Q: What chemical problem does this site on the 4Fe-4S ferredoxin-type domain-containing protein from Xanthomonadales pose?

A: Phenylalanines and tryptophans form a greasy patch bordered by charged side chains and loops. A binder has to cover the rings while accommodating that polar rim. Every structure and effect discussed here is a model's prediction, plausible but unverified.

Q: Here is the target: MRVCPDALDPETLFFALVKDDFAAARAARLDACSECNRCVEVCPSHIPLLDWFRWGKSESAERARADEARERFEARNARLARERAERAARRREVASPTALPVQTISHAEVLAAIARGRAKRGQRP

And here is the starting binder: SHARRIVAGMSLEEAMRALLLELAREFERNPGSSMTFDDHRRELRRFHDQVESGVLSSLDDLVASHDRIAALIRQP

Co-folded model of the target and the binder:
């Protein structure tokens, strides 16, 4: 306790890391222990606990980078898939000129909505 | 055994936590071990996961698994 000025709890950190629970390790301030060179070197924790904290900091950083890369990749793919689906839906509407909307708006109702000069033609409840 | 004495009267979760700490201490006591840190970490994670999933479901199961890992730690 006195060796670490931030009063880190080695058992709490250890169990978080054994469980692969990096949210809990961050909540227990893993980075505070790993950033203090003197604290890490003179920590009363034995070599196995120091190795756990070193591994935990490195793994947390690698996971953050991988998560960022995956999010960029998935966002790009989701955008491209949405654009493809929108193009396909638009072509299907053009290719089926005899199909009426399932919601069955009579010609008069459609024309009346258009005649009001408002963009309500896309709006739904 | 020593592990059996440690866990006497404990719940399964209390015993798991006590034995995980004892394995960490055993690894520290054996700097000449042929077990690398990565091997040690993976064994402890596996021990934890086996208790959580119910593969290890009695104190006798936990002690046997602990003793197996401790023997690996003690190999030079």
């Amino acid at each position: 306790m006195r060796v670490c000025p931030d009063a880190l709890d080695p058992e709490t950190l250890f169990f978080a890391l054994v469980k692969d629970d990096f949210a809990a390790a961050r909540a227990a301030r893993l980075d505070a222990c790993s950033e203090c060179n003197r604290c890490v070197e003179v920590c009363p924790s034995h070599i196995p606990l120091l190795d756990w904290f070193r591994w935990g900091k490195s793994e947390s950083a690698e996971r953050a980078r991988a998560d960022e890369a995956r999010e960029r990749f998935e966002a790009r793919n989701a955008r491209l898939a949405r654009e493809r689906a929108e193009r396909a839906a638009r072509r299907r509407e053009v290719a089926s000129p005899t199909a009426l909307p399932v919601q069955t708006i009579s010609h008069a109702e459609v024309l009346a909505a258009i005649a009001r000069g408002r963009a309500k033609r896309g709006q739904r409840p | 055994s020593h592990a059996r004495r440690i866990v006497a009267g404990m719940s399964l979760e209390e015993a798991m936590r006590a034995l995980l700490l004892e394995l960490a201490r055993e690894f520290e006591r054996n700097p000449g071990s042929s077990m690398t840190f990565d091997d040690h970490r993976r064994e402890l994670r596996r021990f934890h996961d086996q208790v959580e999933s119910g593969v290890l479901s009695s104190l006798d199961d936990l002690v046997a698994s602990h003793d197996r890992i401790a023997a690996l730690i003690r190999q030079p």

The first round is R41Q, in the binder's third helix, where Arg41 lies against target Trp52 and Trp55. What happens?

A: The rank is essentially unchanged, so Arg41 stays. Glutamine touches both tryptophans too, suggesting that the positive charge is dispensable.

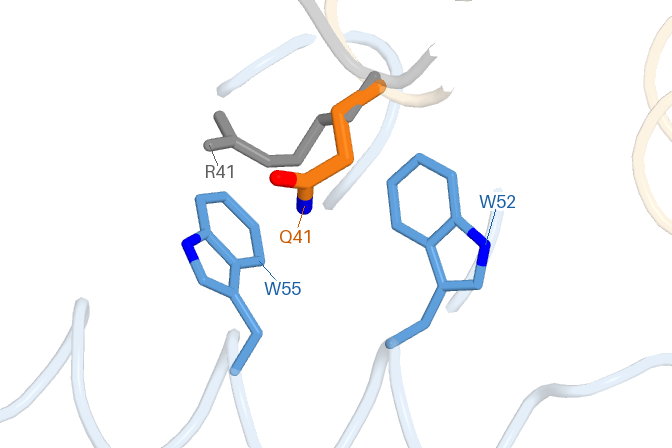
R41Q beside target Trp52 and Trp55, with the old side chain gray, the new one orange and target residues blue. In every panel, a dashed line is a polar contact in that particular model; the text follows the consensus of the predictions, so the two can differ.

Q: What about E28K with F37I? Glu28, in the second helix, touches target Pro48, and Phe37, in the third, meets target Asp51, Trp52 and Trp55.

A: The pair ranks worse. Lysine still reaches the proline, but isoleucine only grazes Asp51. Losing the tryptophans is a plausible cause, though neither edit is isolated.

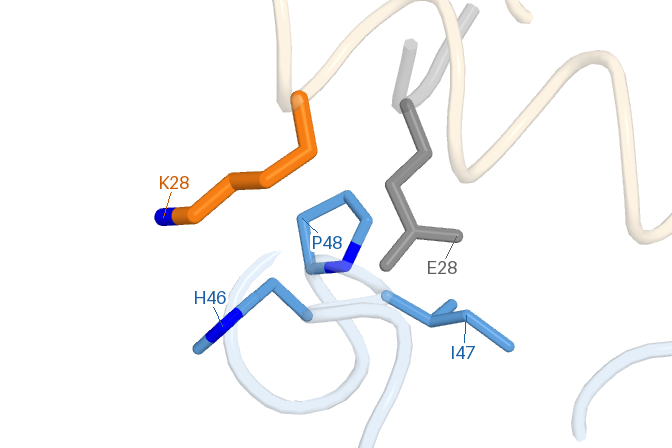
E28K with target His46, Ile47 and Pro48.

Q: And L21R? Leu21, in the second helix, rests on target Phe14 and Phe15.

A: It about ties and is not kept. Arginine forms a salt bridge with target Glu11 and touches Phe15 and Ile47, but both it and binder Leu20 lose Phe14. Gain and loss may cancel.

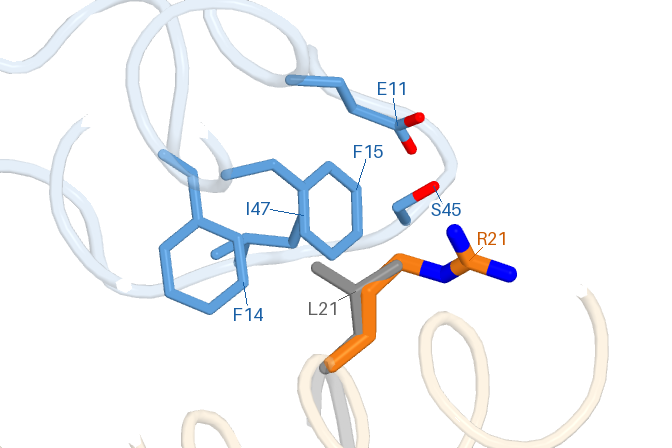
L21R near target Glu11, Phe14 and Phe15, with the old binder laid onto the new pose.

Q: Suppose L20E comes with R41P. Leu20 covers target Phe14, Phe15 and Val18, while Arg41 lies on the tryptophans.

A: This is predicted to destabilize the complex severely, and no reliable binding arrangement emerges. Burying a carboxylate is costly and proline disrupts helices, so either could be responsible.

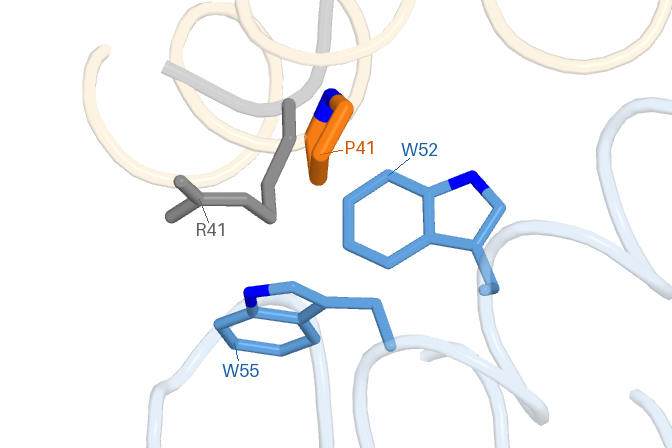
R41P by target Trp52 and Trp55, with the variant laid onto the earlier design's pose.

Q: How does E28R fare, replacing the glutamate beside target Pro48?

A: It comes out about level, so Glu28 remains. Arginine hydrogen-bonds to the backbone of target Val40 and lies on His46 and Ile47, while binder His40 loses target Trp52. The contacts shift without evident benefit.

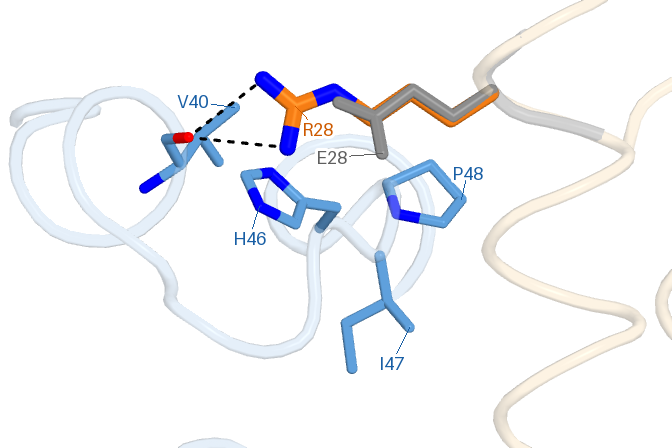
E28R near target Val40, His46, Ile47 and Pro48, with the old binder laid onto the new pose.

Q: Leu44, in the third helix, touches target Phe14 and Trp52. What does L44S do?

A: The rank hardly moves, and Leu44 stays. Serine keeps only the tryptophan, but binder His40 gains a hydrogen bond to it, perhaps compensating.

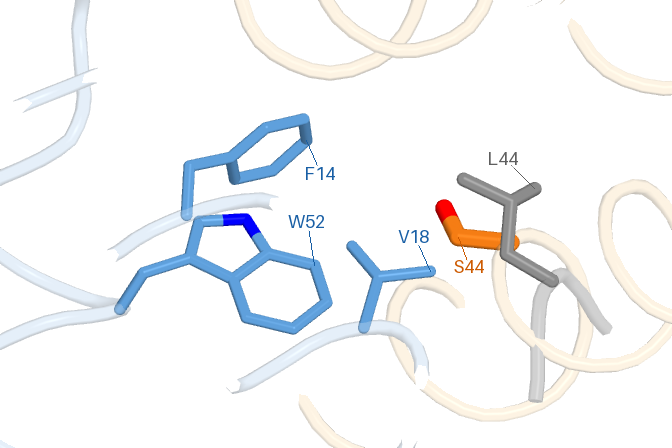
L44S with target Phe14, Val18 and Trp52.

Q: And R17K with F27H, both in the second helix? Arg17 leans on target Phe15, and Phe27 has no lasting target contact.

A: They perform much like the working design and are dropped. Lysine offers the same charge and contact, and histidine stays clear of the target, so little changes chemically.

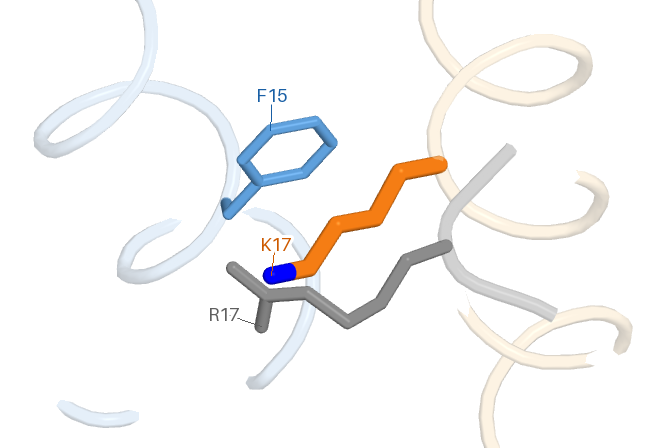
R17K beside target Phe15.

Q: What if R41Y puts a ring where arginine meets target Trp52 and Trp55?

A: It underperforms in silico. Tyrosine retains both contacts and adds a hydrogen bond to target Asp20, so the contacts don't explain the drop. A rigid ring may fit less comfortably than a flexible chain.

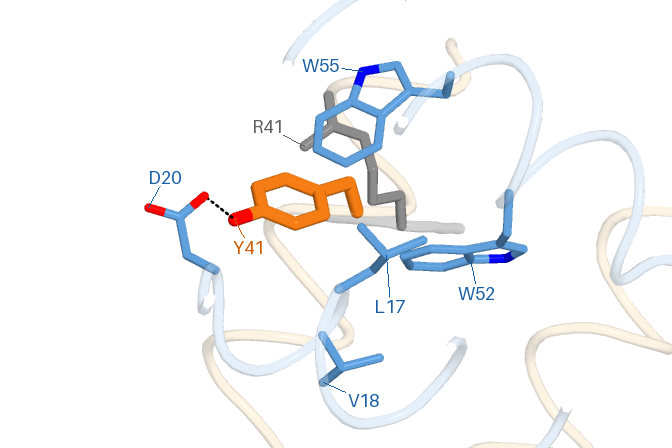
R41Y with target Asp20, Trp52 and Trp55.

Q: Another round pairs F37A with R45Q. Phe37 spans target Asp51 and the tryptophans; Arg45, on the same helix, touches target Lys19 and forms a salt bridge with Asp20.

A: That variant is inferior by the score. Alanine reaches only Asp51. Glutamine hydrogen-bonds to the backbone of target Leu17 and touches Val18 and Trp52, but the salt bridge is gone. Either loss could matter.

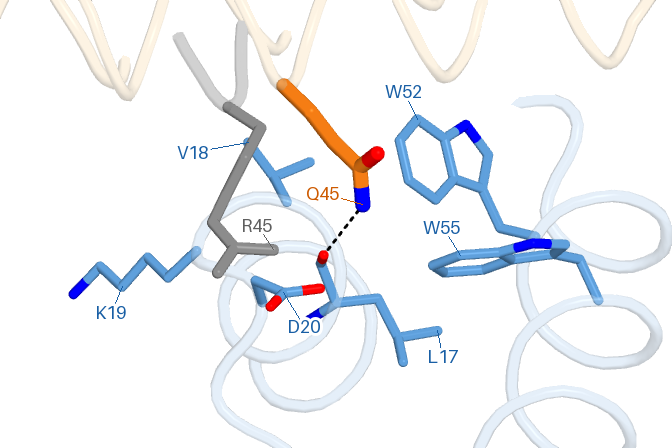
R45Q among target Leu17, Val18, Asp20 and Trp52.

Q: What about R17E with H48N? Arg17 touches target Phe15, and His48, in the third helix, touches target Lys19.

A: The pair is predicted to stabilize the complex and becomes the working design. Both contacts persist, and binder Glu52 gains a salt bridge with target Lys19. A more negative binder surface may suit that lysine, but the credit can't be divided.

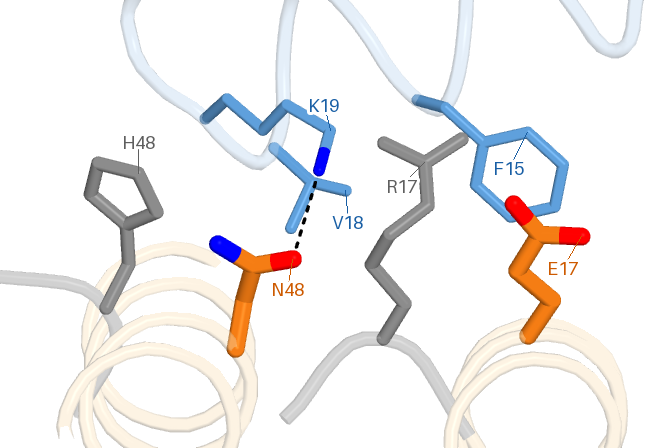
H48N and R17E with target Phe15, Val18 and Lys19.

Q: On that design, how does R41L do in place of the arginine lying on the target's tryptophans?

A: It is expected to hurt. Leucine touches both rings, but binder Arg45 leaves target Lys19 and comes near target Arg63, a like charge. Since glutamine was tolerated and tyrosine was not, position 41 may prefer a flexible, polar side chain.

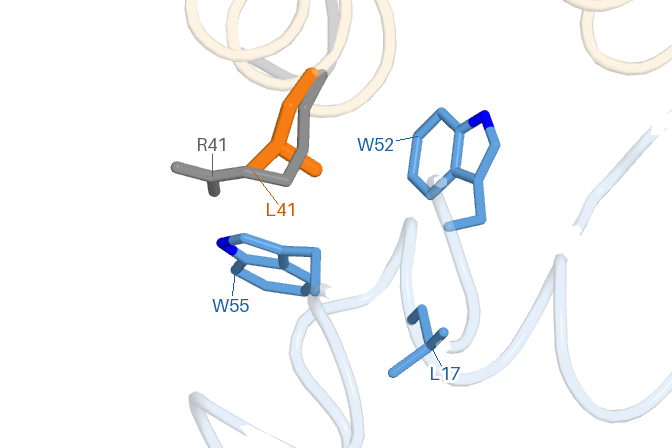
R41L with target Leu17, Trp52 and Trp55.

Q: And L21I with R25G? Leu21 now contacts target Glu11, Phe14, Phe15 and Ile47. Arg25, a helical turn away, hydrogen-bonds to the backbone of target Ser45.

A: The result is roughly a draw, so neither is kept. Isoleucine holds Phe15 and Ile47, glycine merely brushes the loop, and binder Leu20 and Leu44 lose target Phe14. Those lost contacts apparently matter little here.

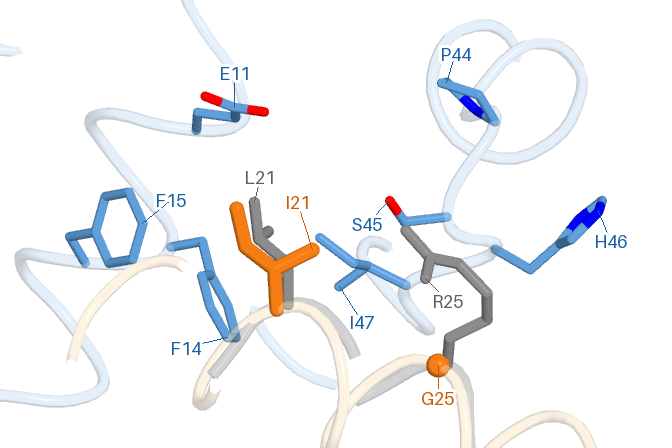
L21I and R25G near target Phe14, Phe15, Ser45 and Ile47.

Q: Take F37L with L44S. Phe37 sits on target Asp51 and both tryptophans, and Leu44 on target Phe14 and Trp52.

A: Together they rank worse. Leu37 retains only Asp51, while Ser44 touches target Val18 and Trp52. L44S alone was neutral on the earlier design, so the missing ring at 37 is the likelier cause.

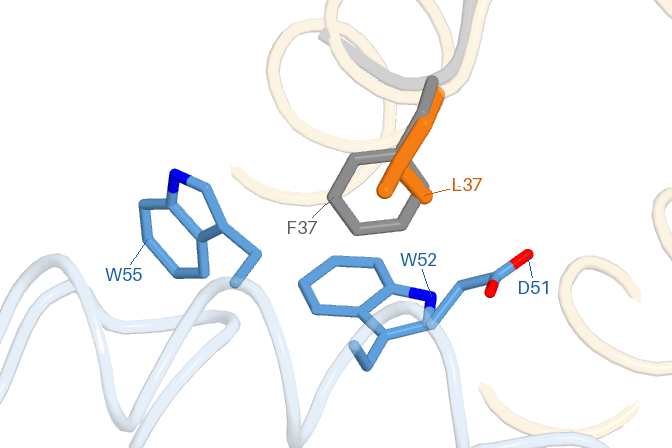
F37L with target Asp51, Trp52 and Trp55.

Q: What about L21R with R25G, replacing the leucine on the target's phenylalanines and the arginine bonded to target Ser45?

A: This combination outperforms the working design in silico and replaces it. Arg21 forms a salt bridge with target Glu11 and keeps Phe15 and Ile47, while Gly25 scarcely meets the loop. Arg21 fares better than Ile21 alongside glycine, yet L21R alone was neutral earlier. Perhaps removing the neighboring arginine, or the carried edit R17E, eases charge repulsion around it.

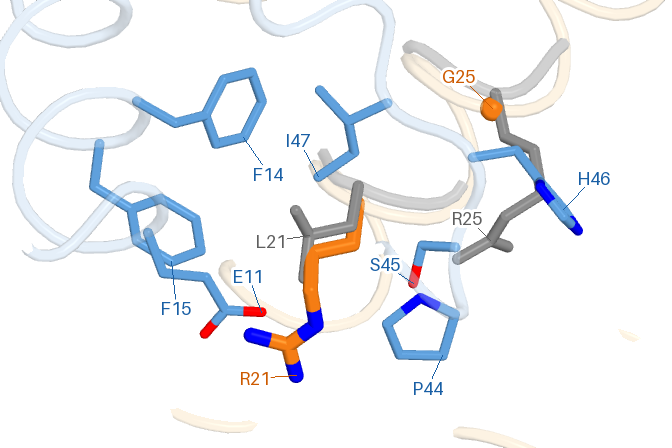
L21R and R25G near target Glu11, Phe15, Ser45 and Ile47.

Q: Suppose E17R and R21L restore the original residues. Glu17 touches target Phe15, and Arg21 pairs with target Glu11.

A: The reversal is expected to hurt. Arg17 keeps Phe15 and Leu21 regains Phe14, but the salt bridge disappears. The charge arrangement may be worth more than the extra packing, though both edits could contribute.

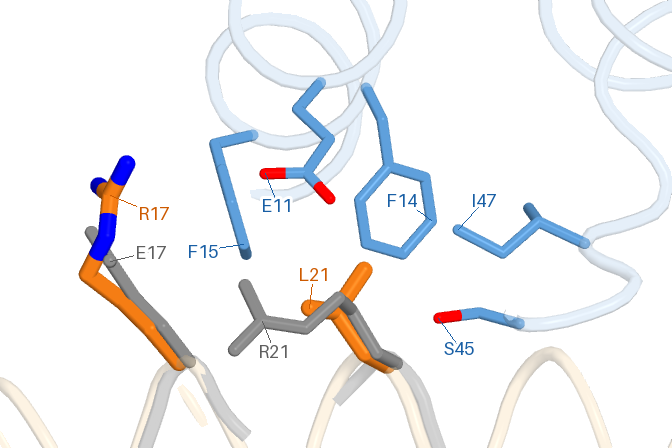
R21L and E17R with target Glu11, Phe14 and Phe15.

Q: How about F37I with R45F? Phe37 covers the target's tryptophans, and Arg45 pairs with target Asp20.

A: They rank far worse. Isoleucine makes no lasting target contact. Phe45 reaches target Val18, Trp52 and Trp55 but forfeits the salt bridge. A ring there apparently cannot make up for both losses, even with binder Glu17 now pairing with target Lys19.

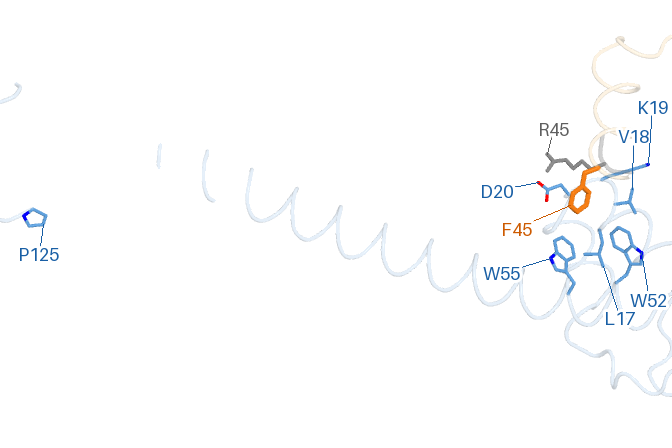
R45F among target Val18, Asp20, Trp52 and Trp55.

Q: And E28T? Glu28 touches target Pro48 and now sits close to target Asp51, another negative charge.

A: It is superior by the score and is kept. Threonine nestles against target His46 and hydrogen-bonds to its backbone. Relieving repulsion may help, but arginine also removed the acid without a gain on the earlier design, so a short polar group's fit probably matters too.

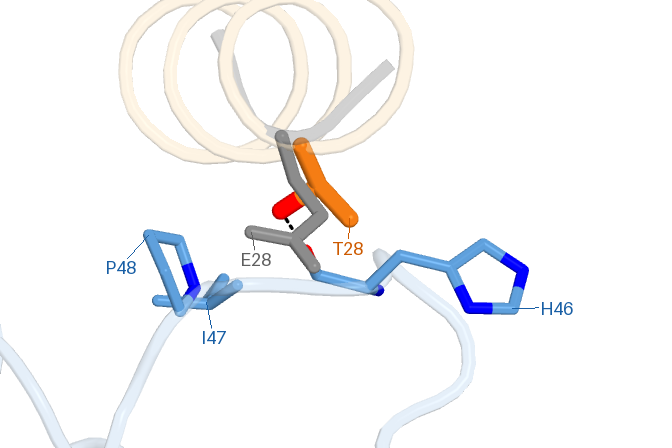
E28T with target His46, Ile47 and Pro48.

Q: Which design is best overall?

A: The one carrying R17E, L21R, R25G, E28T and H48N. It ranks far better than the start, and its interface is predicted with confidence.

Its sequence is: SHARRIVAGMSLEEAMEALLRELAGEFTRNPGSSMTFDDHRRELRRFNDQVESGVLSSLDDLVASHDRIAALIRQP

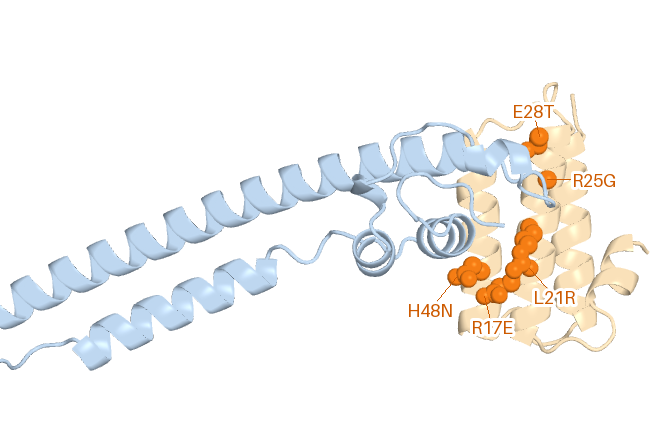
The final complex, with the target pale blue, the binder pale orange and side chains that differ from the start as orange spheres.

Q: So what does this target want from a binder?

A: The predictions favor a hydrophobic center with a matched polar rim. Binder Phe37 and a flexible, polar residue at 41 cover target Trp52 and Trp55. Binder Leu20, Ala24 and Leu44 cover the patch of target Phe14, Phe15 and Val18, although 44 tolerates serine.

At the rim, they favor binder Arg21 against target Glu11, in company with Glu17 and Gly25, and binder Arg45 against target Asp20. Binder Asn48 and Glu52 meet target Lys19, and a short hydrogen-bonding residue at 28 suits the backbone of target His46.

They argue against leucine or tyrosine at 41. With less certainty, because these edits came in pairs, they also disfavor aliphatic residues at 37, losing arginine at 45, an acid at 20 and proline at 41.